# Mutations in an antibody Fv against a Streptomyces anti-sigma factor antagonist

The target is an anti-sigma factor antagonist from Streptomyces.

Target sequence, possibly a single domain of the protein: MTAPPLPHDPRPEDLPGCTLLTLPRDLDLGNCADLLAAVTRVVAERAGLLHILVLDLSGTAFMDSRGVRLIDDVRALLAPGTELRLVAVPDSLVLRVLTLTGLRRDVPVYDDLAEAVTGTCALLGERAPGQDPDAT

Starting Fv, numbered sequentially along each chain: VH: QVQLQQWGAGLLKPSETLSLTCAVYGGSLSFDAWSWIRQPPGKGLEWIGEINSGGDTNYNPSLKSRVTMSVDTSKNQFSLKVSSVTAADTAVYFCARLDLSFFGMDVWGKGTTVTVSS VL: QSVLTQPPSASGTPGQRVSISCSGSSSKSRGFIVWWYQQLPGTAPKLLIFANNKRPSGVPDRFSGSKSGTSASLAISGLRSEDEADYYCAAFLSSLNAMVFGTGTKVTVL

A model of the two together, with the target as the first chain:
Amino acid sequence: MTAPPLPHDPRPEDLPGCTLLTLPRDLDLGNCADLLAAVTRVVAERAGLLHILVLDLSGTAFMDSRGVRLIDDVRALLAPGTELRLVAVPDSLVLRVLTLTGLRRDVPVYDDLAEAVTGTCALLGERAPGQDPDAT
Amino acid sequence: QVQLQQWGAGLLKPSETLSLTCAVYGGSLSFDAWSWIRQPPGKGLEWIGEINSGGDTNYNPSLKSRVTMSVDTSKNQFSLKVSSVTAADTAVYFCARLDLSFFGMDVWGKGTTVTVSS
Amino acid sequence: QSVLTQPPSASGTPGQRVSISCSGSSSKSRGFIVWWYQQLPGTAPKLLIFANNKRPSGVPDRFSGSKSGTSASLAISGLRSEDEADYYCAAFLSSLNAMVFGTGTKVTVL
């Protein structure tokens, strides 16, 4: 018998070339192993098609060293051609954690979800008719 | 176990610069973050700021213009400077480890009494 | 001064439960996570509670923390004479981008 998904499991949201996962309120010893397993499943289901994974921490109020390790493990999990991006609220406890641990130097952090995803999707699928500057 | 030993000049005149140093024993400055806290006589605790081994700082906004923190990884030490002191800076000053496992100040120095004379 | 308000004192007899409140000034509770520190007379503070309700190793389980919205509480059950101390909450306040200590509560054991 397979256990049902927990209420805390992130629900993936797919956009062209990227997947968004919203992380829970707390990232600590109590949930990070389950979260890593959930992220691993999401990435595996999209093998070869995922260019950007966005972890949205804007709803996360607290993280400890297990949360930092989760982000590092996710980064190590991704294929070389897949980029990891984070969303975190400016001047938040989470951003303070990312700064003090040095993780912010290794992973791009955006203060706005739209900035984390919109530019990538626009570049892959958007074309302005009659405004092509390519004149050779 | 991690222990902190702190020192610095305890008596200052107004306008001088307070300078305190905290040495880390039984651990590495590189694995955690480091804080300074002060307590005026008979008053509560006031957070001054924090620093990591990479030199990233965050300071109490009310003190920010006068505060500089630094690290010396080769000596496993971190330091506080407070410029232009007045009698309002008279306090016991504590260094503390900000443990990056749970982000609490879990190891504290014994404190250094700093008195700014009139 | 501080934007975290605590009662200035609290008291109880040995064996009783004492609760200390810690109130933030904002209705926005995102990122309001509380630490508690105990300061025995003449000593440096000691971390009692982190992340609202978690205890570091070595802290007795008669110390417990809770949070509701912008209000947090420290409870000391089975009060003992060695619990007579000053207690401070602390939180990272995003409006200040800073750690802030509460105003402090002196606990007296009667």

All structures and effects on binding described here come from computation, not experiment.

## Heavy-chain L100W/S101Q, light-chain G31L

The likely effect of heavy-chain L100W/S101Q with light-chain G31L is much weaker predicted binding than in the starting design. There, heavy-chain Leu100 rests against target Leu100 and Thr101, heavy-chain Ser101 shares a backbone hydrogen bond with target Ser65, and light-chain Gly31 grazes target Ala61. The mutant cannot be placed reliably on the target, so its contacts do not reveal which mutation is responsible.

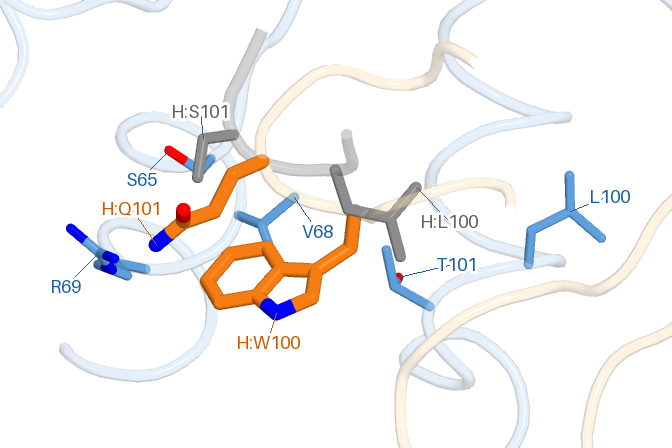
Heavy-chain L100W/S101Q, with old side chains in gray, new ones in orange, and target Ser65, Val68, Arg69, Leu100 and Thr101 in blue. In every panel, a dashed line is a polar contact in that particular model; the description keeps to bonds found in a majority of the models.

## Light-chain S94R

With light-chain S94R, interaction with the target is predicted to be disfavoured. Ser94 only brushes target Asp91, whereas arginine lies against target Val89 and Asp91 and hydrogen-bonds to the backbone of target Pro90. These added contacts do not explain the loss, though immobilising a long, charged side chain may cost more than they return.

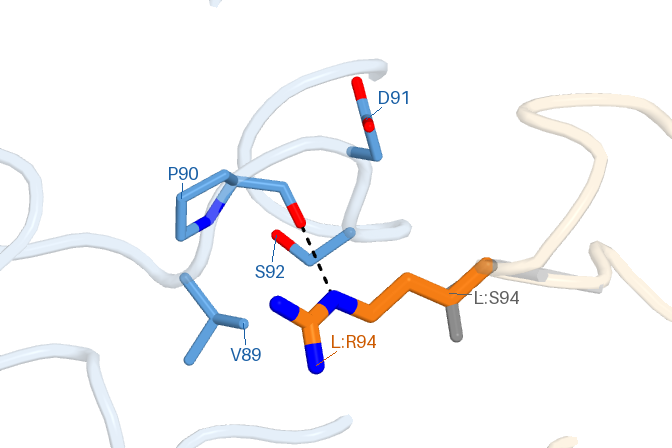
Light-chain S94R beside target Val89, Pro90, Asp91 and Ser92.

## Heavy-chain G54W/L98Y/L100W

The heavy-chain G54W/L98Y/L100W mutant is computationally classed as strongly affinity-reducing. In the original heavy chain, Gly54 has no lasting target contact, Leu98 skims target Arg96 and Leu100, and Leu100 meets target Leu100 and Thr101. No dependable binding geometry emerges afterwards. Three larger side chains together may crowd this helical patch.

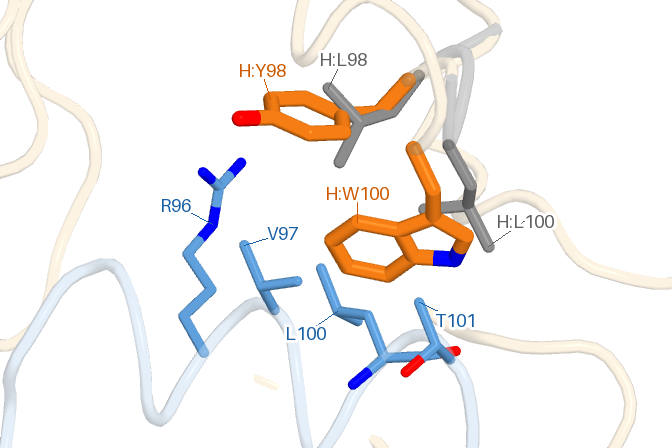
Heavy-chain L98Y/L100W overlaid on the earlier design's pose, with target Arg96, Val97, Leu100 and Thr101.

## Heavy-chain N52L/F103L, light-chain S94K

With heavy-chain N52L/F103L and light-chain S94K, affinity is estimated to be far lower than that of the running best. Heavy-chain Asn52 hydrogen-bonds to the backbone of target Leu100, heavy-chain Phe103 covers target Asp64, Val97 and Thr101, and light-chain Ser94 hardly reaches target Asp91. The mutant's placement is uncertain. Leucine supplies neither an amide nor a flat ring, so either heavy-chain mutation could contribute, as could the lysine.

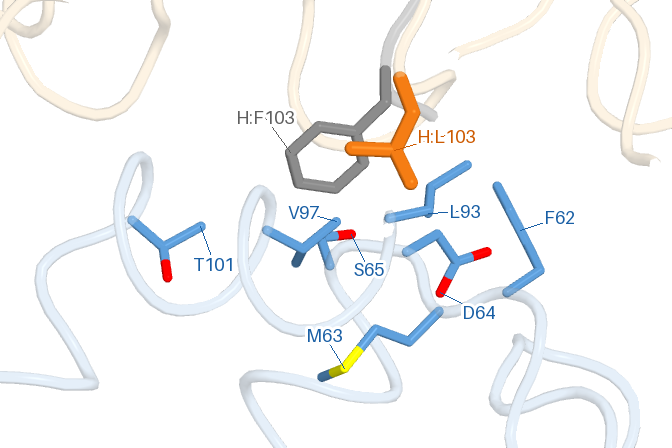
Heavy-chain F103L overlaid on the earlier design's pose, with target residues including Asp64, Val97 and Thr101.

## Light-chain F92T/N97W

The light-chain F92T/N97W change seems to hurt predicted binding badly. Phe92 originally sits against target Ser92, Leu93 and Arg96, and Asn97 against target Asp91. The mutant yields no trustworthy complex. Threonine probably cannot fill the space left by the ring, but this pair does not separate its effect from that of the tryptophan.

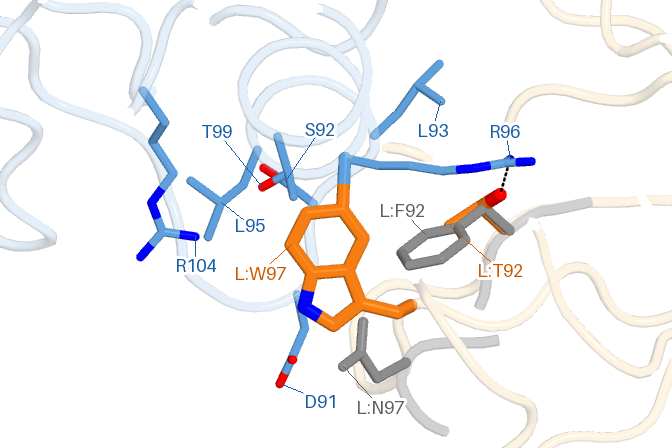
Light-chain F92T/N97W with target residues including Asp91, Ser92, Leu93 and Arg96.

## Heavy-chain A33R/L100Y, light-chain A51Y

Heavy-chain A33R/L100Y with light-chain A51Y is expected to make binding much weaker. Beforehand, heavy-chain Ala33 and Leu100 both touch target Leu100, and light-chain Ala51 touches target Phe62. The mutant docks elsewhere: heavy-chain Arg33 meets target Pro16 and Leu49, heavy-chain Tyr100 meets target Cys121, Leu124 and Arg127, and light-chain Tyr51 meets target Leu15 and Thr118. The move suggests that the original site cannot accommodate the combination.

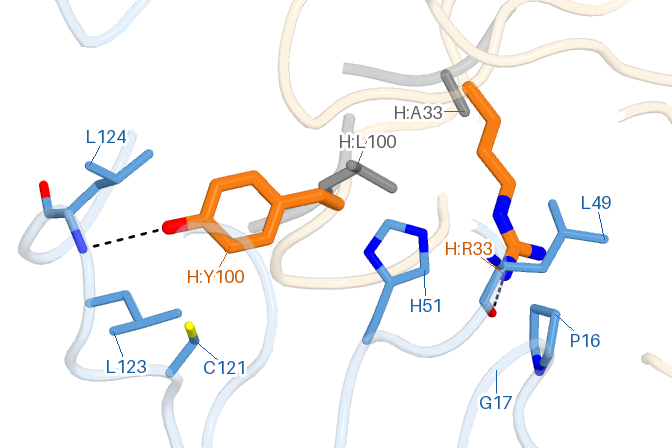
Heavy-chain A33R/L100Y, with the old binder overlaid on the new pose, near target Pro16, Leu49, Cys121 and Leu124.

## Heavy-chain S101L/F103Y

Under heavy-chain S101L/F103Y, the modelled interaction is strongly disfavoured. The backbone bond from Ser101 to target Ser65 and the packing of Phe103 against target Asp64, Val97 and Thr101 give way to a poorly defined complex. The leucine may disturb CDR-H3, or the tyrosine hydroxyl may fit poorly, but neither is tested alone.

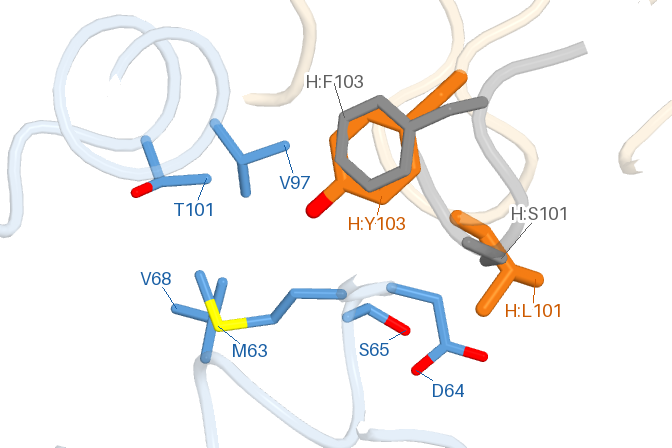
Heavy-chain S101L/F103Y near target Asp64, Ser65, Val97 and Thr101.

## Heavy-chain N52T

Heavy-chain N52T is predicted to be a strongly affinity-reducing mutation. Asn52 hydrogen-bonds to the backbone of target Leu100, and with threonine the Fv finds no convincing position. Threonine is also polar, but it is shorter and branches near the backbone, so the reach and geometry of the amide probably matter.

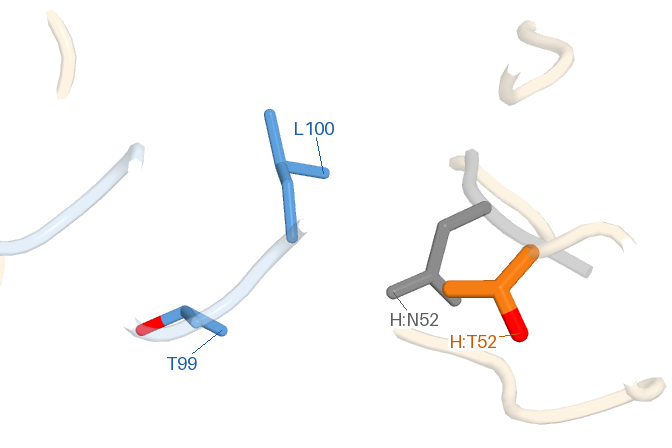
Heavy-chain N52T beside target Thr99 and Leu100.

## Light-chain F92L

The light-chain F92L mutant's estimated affinity is far below that of the running best. Phe92 spans target Ser92, Leu93 and Arg96, while the leucine version has no reliable arrangement on the target. Hydrophobicity alone appears insufficient here, and the broad aromatic face probably supplies the fit.

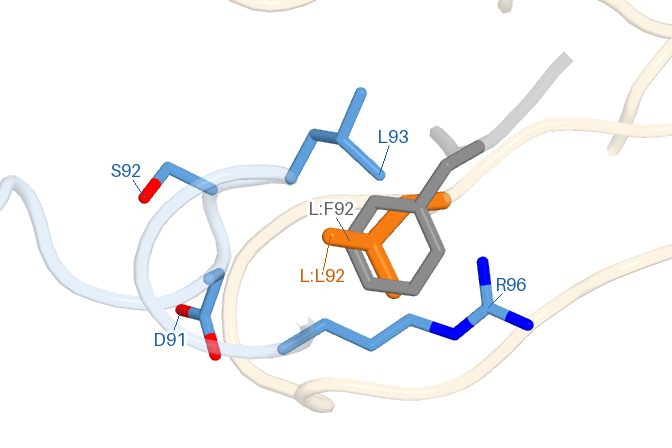
Light-chain F92L beside target Asp91, Ser92, Leu93 and Arg96.

## Heavy-chain E50L

Heavy-chain E50L seems to do great harm to computed binding. Glu50 forms a salt bridge with target Arg96 and leans on target Leu100. Once it is replaced, the binding mode is unresolved. Leucine could offer nonpolar contact but cannot pair with arginine, which points to the lost charge as the cause.

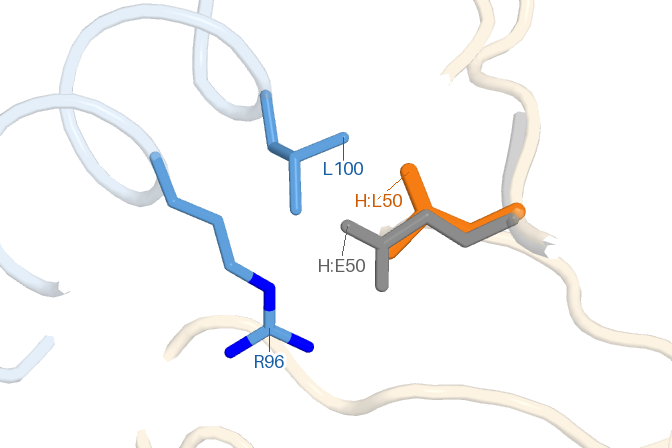
Heavy-chain E50L overlaid on the earlier design's pose, with target Arg96 and Leu100.

## Light-chain A51R/N97Y

The predicted effect of light-chain A51R/N97Y is that binding gets much stronger. Where Ala51 touches only target Phe62, arginine keeps that contact and adds salt bridges to target Asp26 and Asp28. Tyr97 retains the asparagine's contact with target Asp91, and also lies against target Arg96 and hydrogen-bonds to its backbone. Both charge pairing and aromatic packing plausibly help, though neither is isolated.

Elsewhere, light-chain Ser94 gains a hydrogen bond to the backbone of target Asp91. Heavy-chain Ser101 loses its bond to target Ser65, heavy-chain Phe103 leaves target Thr101, and light-chain Ile33 leaves target Leu93. This mutant replaces the starting design as the running best.

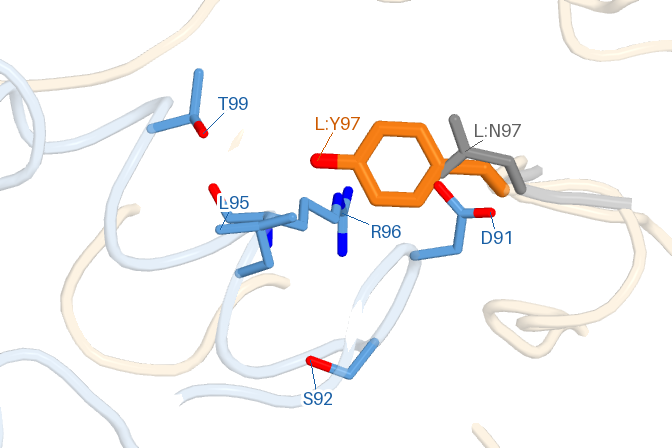
Light-chain N97Y beside target Asp91, Ser92, Leu95, Arg96 and Thr99.

## Heavy-chain L100F

With heavy-chain L100F, interaction with the target is expected to be favoured. Phenylalanine keeps the leucine's contacts with target Leu100 and Thr101, and its backbone now hydrogen-bonds to that of target Ser65. The ring may seat CDR-H3 better, restoring a link to the residue that heavy-chain Ser101 once held. The mutation joins the running best.

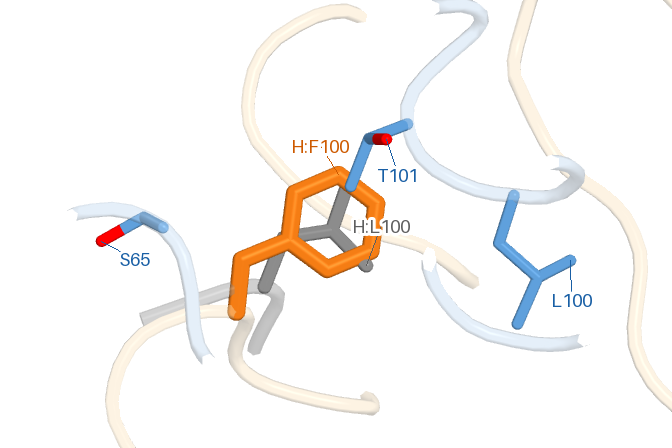
Heavy-chain L100F beside target Ser65, Leu100 and Thr101.

## Heavy-chain E50N, light-chain F92V

Heavy-chain E50N with light-chain F92V is classed by prediction as strongly affinity-reducing. Both original residues engage target Arg96, the glutamate through charge and the phenylalanine through packing, and no credible complex forms without them. This agrees with the earlier single mutations at both positions.

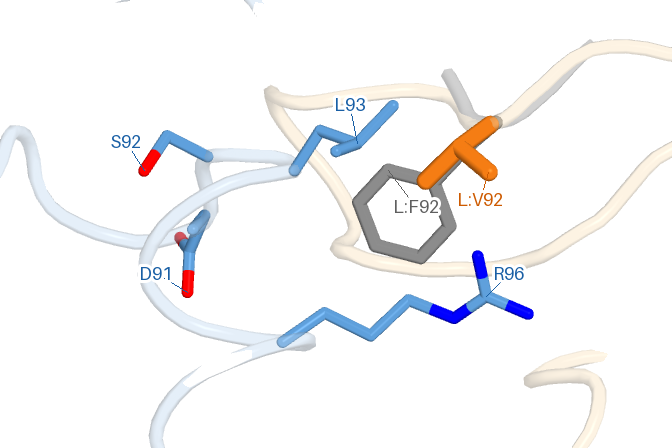
Light-chain F92V overlaid on the earlier design's pose, with target Asp91, Ser92, Leu93 and Arg96.

## Light-chain I33Y/F92L/Y97N

The affinity of light-chain I33Y/F92L/Y97N is estimated to be much lower than that of the running best. Tyr33 keeps the isoleucine's contact with target Phe62, adds target Ala61 and Leu93, and hydrogen-bonds to target Arg25 and Asp26. However, light-chain positions 92 and 97 both lose target Arg96. Light-chain Asn97 hydrogen-bonds to target Asp91, while light-chain Ser94 stops doing so. The losses around target Arg96 probably outweigh any gains.

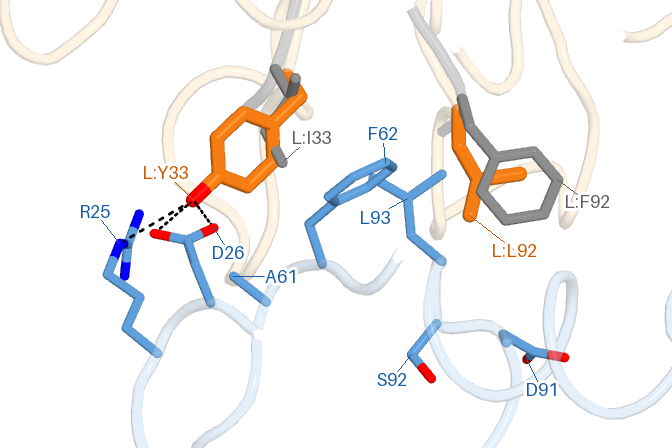
Light-chain I33Y/F92L near target Arg25, Asp26, Phe62, Ser92 and Leu93.

## Heavy-chain A33D

The heavy-chain A33D change seems to hurt modelled binding severely. Ala33 sits against target Leu100, whereas aspartate hydrogen-bonds to target His51 in a shifted pose. Hydrogen bonds from heavy-chain Asn52, Gly54 and Phe100 to target Thr99, Arg105 and Ser65, respectively, disappear. A charge is probably poorly tolerated against the nonpolar leucine.

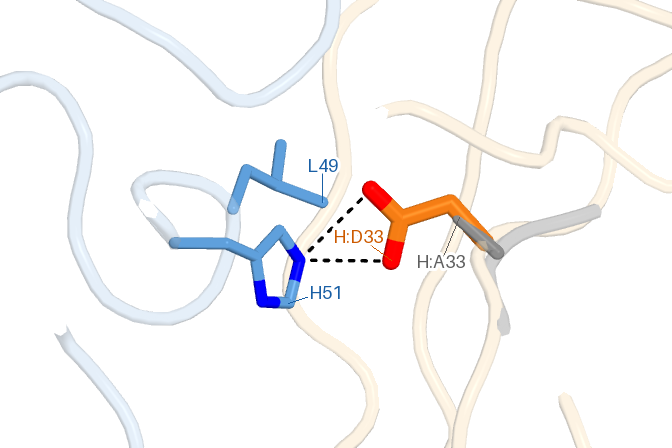
Heavy-chain A33D, with the old binder overlaid on the new pose, near target Leu49 and His51.

## Heavy-chain F102N, light-chain G31D/R51K

Heavy-chain F102N with light-chain G31D/R51K is expected to make binding stronger. Light-chain Lys51 preserves the arginine's salt bridges to target Asp26 and Asp28 and its contact with target Phe62, and adds packing against target Asp26. Heavy-chain Asn102 grazes target Phe62, where phenylalanine had no stable contact. Light-chain position 31 makes no persistent contact either way, and light-chain Ser94 loses its bond to target Asp91. These modest differences do not clearly explain the gain. All three mutations are carried forward.

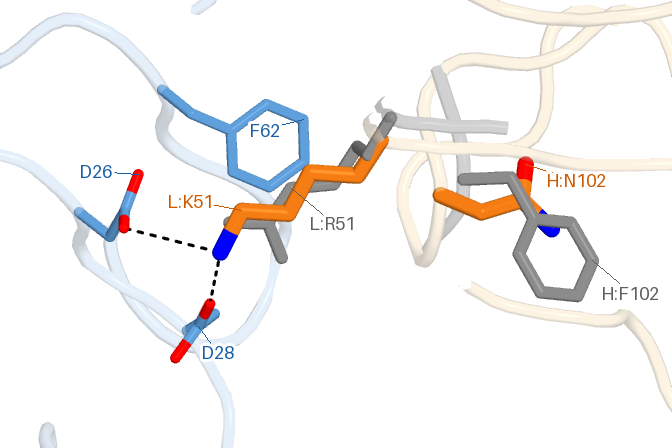
Light-chain R51K and heavy-chain F102N beside target Asp26, Asp28 and Phe62.

## Heavy-chain L100F/F102N, light-chain G31D/A51K/N97Y

The overall best design carries these five mutations and is predicted to bind far better than the start, with a confidently modelled interface.

Final sequence: VH: QVQLQQWGAGLLKPSETLSLTCAVYGGSLSFDAWSWIRQPPGKGLEWIGEINSGGDTNYNPSLKSRVTMSVDTSKNQFSLKVSSVTAADTAVYFCARLDFSNFGMDVWGKGTTVTVSS VL: QSVLTQPPSASGTPGQRVSISCSGSSSKSRDFIVWWYQQLPGTAPKLLIFKNNKRPSGVPDRFSGSKSGTSASLAISGLRSEDEADYYCAAFLSSLYAMVFGTGTKVTVL

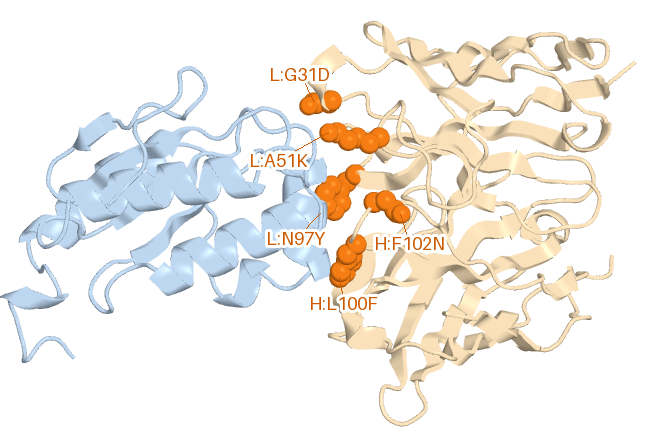
The whole final complex, with the target in pale blue, the binder in pale orange and side chains that differ from the start as orange spheres.

## What the predictions favour against this target

The predictions favour surrounding target Arg96 with an acid and aromatic rings: heavy-chain Glu50 for the salt bridge, with light-chain Phe92 and Tyr97 for packing. Around target Leu100, they favour small, nonpolar heavy-chain Ala33, the backbone-binding amide of heavy-chain Asn52, and phenylalanine over leucine at heavy-chain position 100. Target Asp26 and Asp28 appear to suit lysine or arginine at light-chain position 51, although the evidence for this position and for light-chain Tyr97 comes only from combined mutations.

Heavy-chain Phe103 covers target Asp64 and Val97, and both combinations that replace it fare badly. Heavy-chain Asp56 pairs with target Arg105, and light-chain Trp35 covers target Phe62 and Leu93, but neither is tested by mutation.

The predictions argue against removing the charge of heavy-chain Glu50, shortening heavy-chain Asn52, charging heavy-chain position 33, or replacing light-chain Phe92 with an aliphatic residue. Tryptophan and tyrosine at heavy-chain position 100 occur only in losing combinations, so their individual effects are unknown. Extra contacts, such as those of light-chain Arg94, do not by themselves improve predicted binding.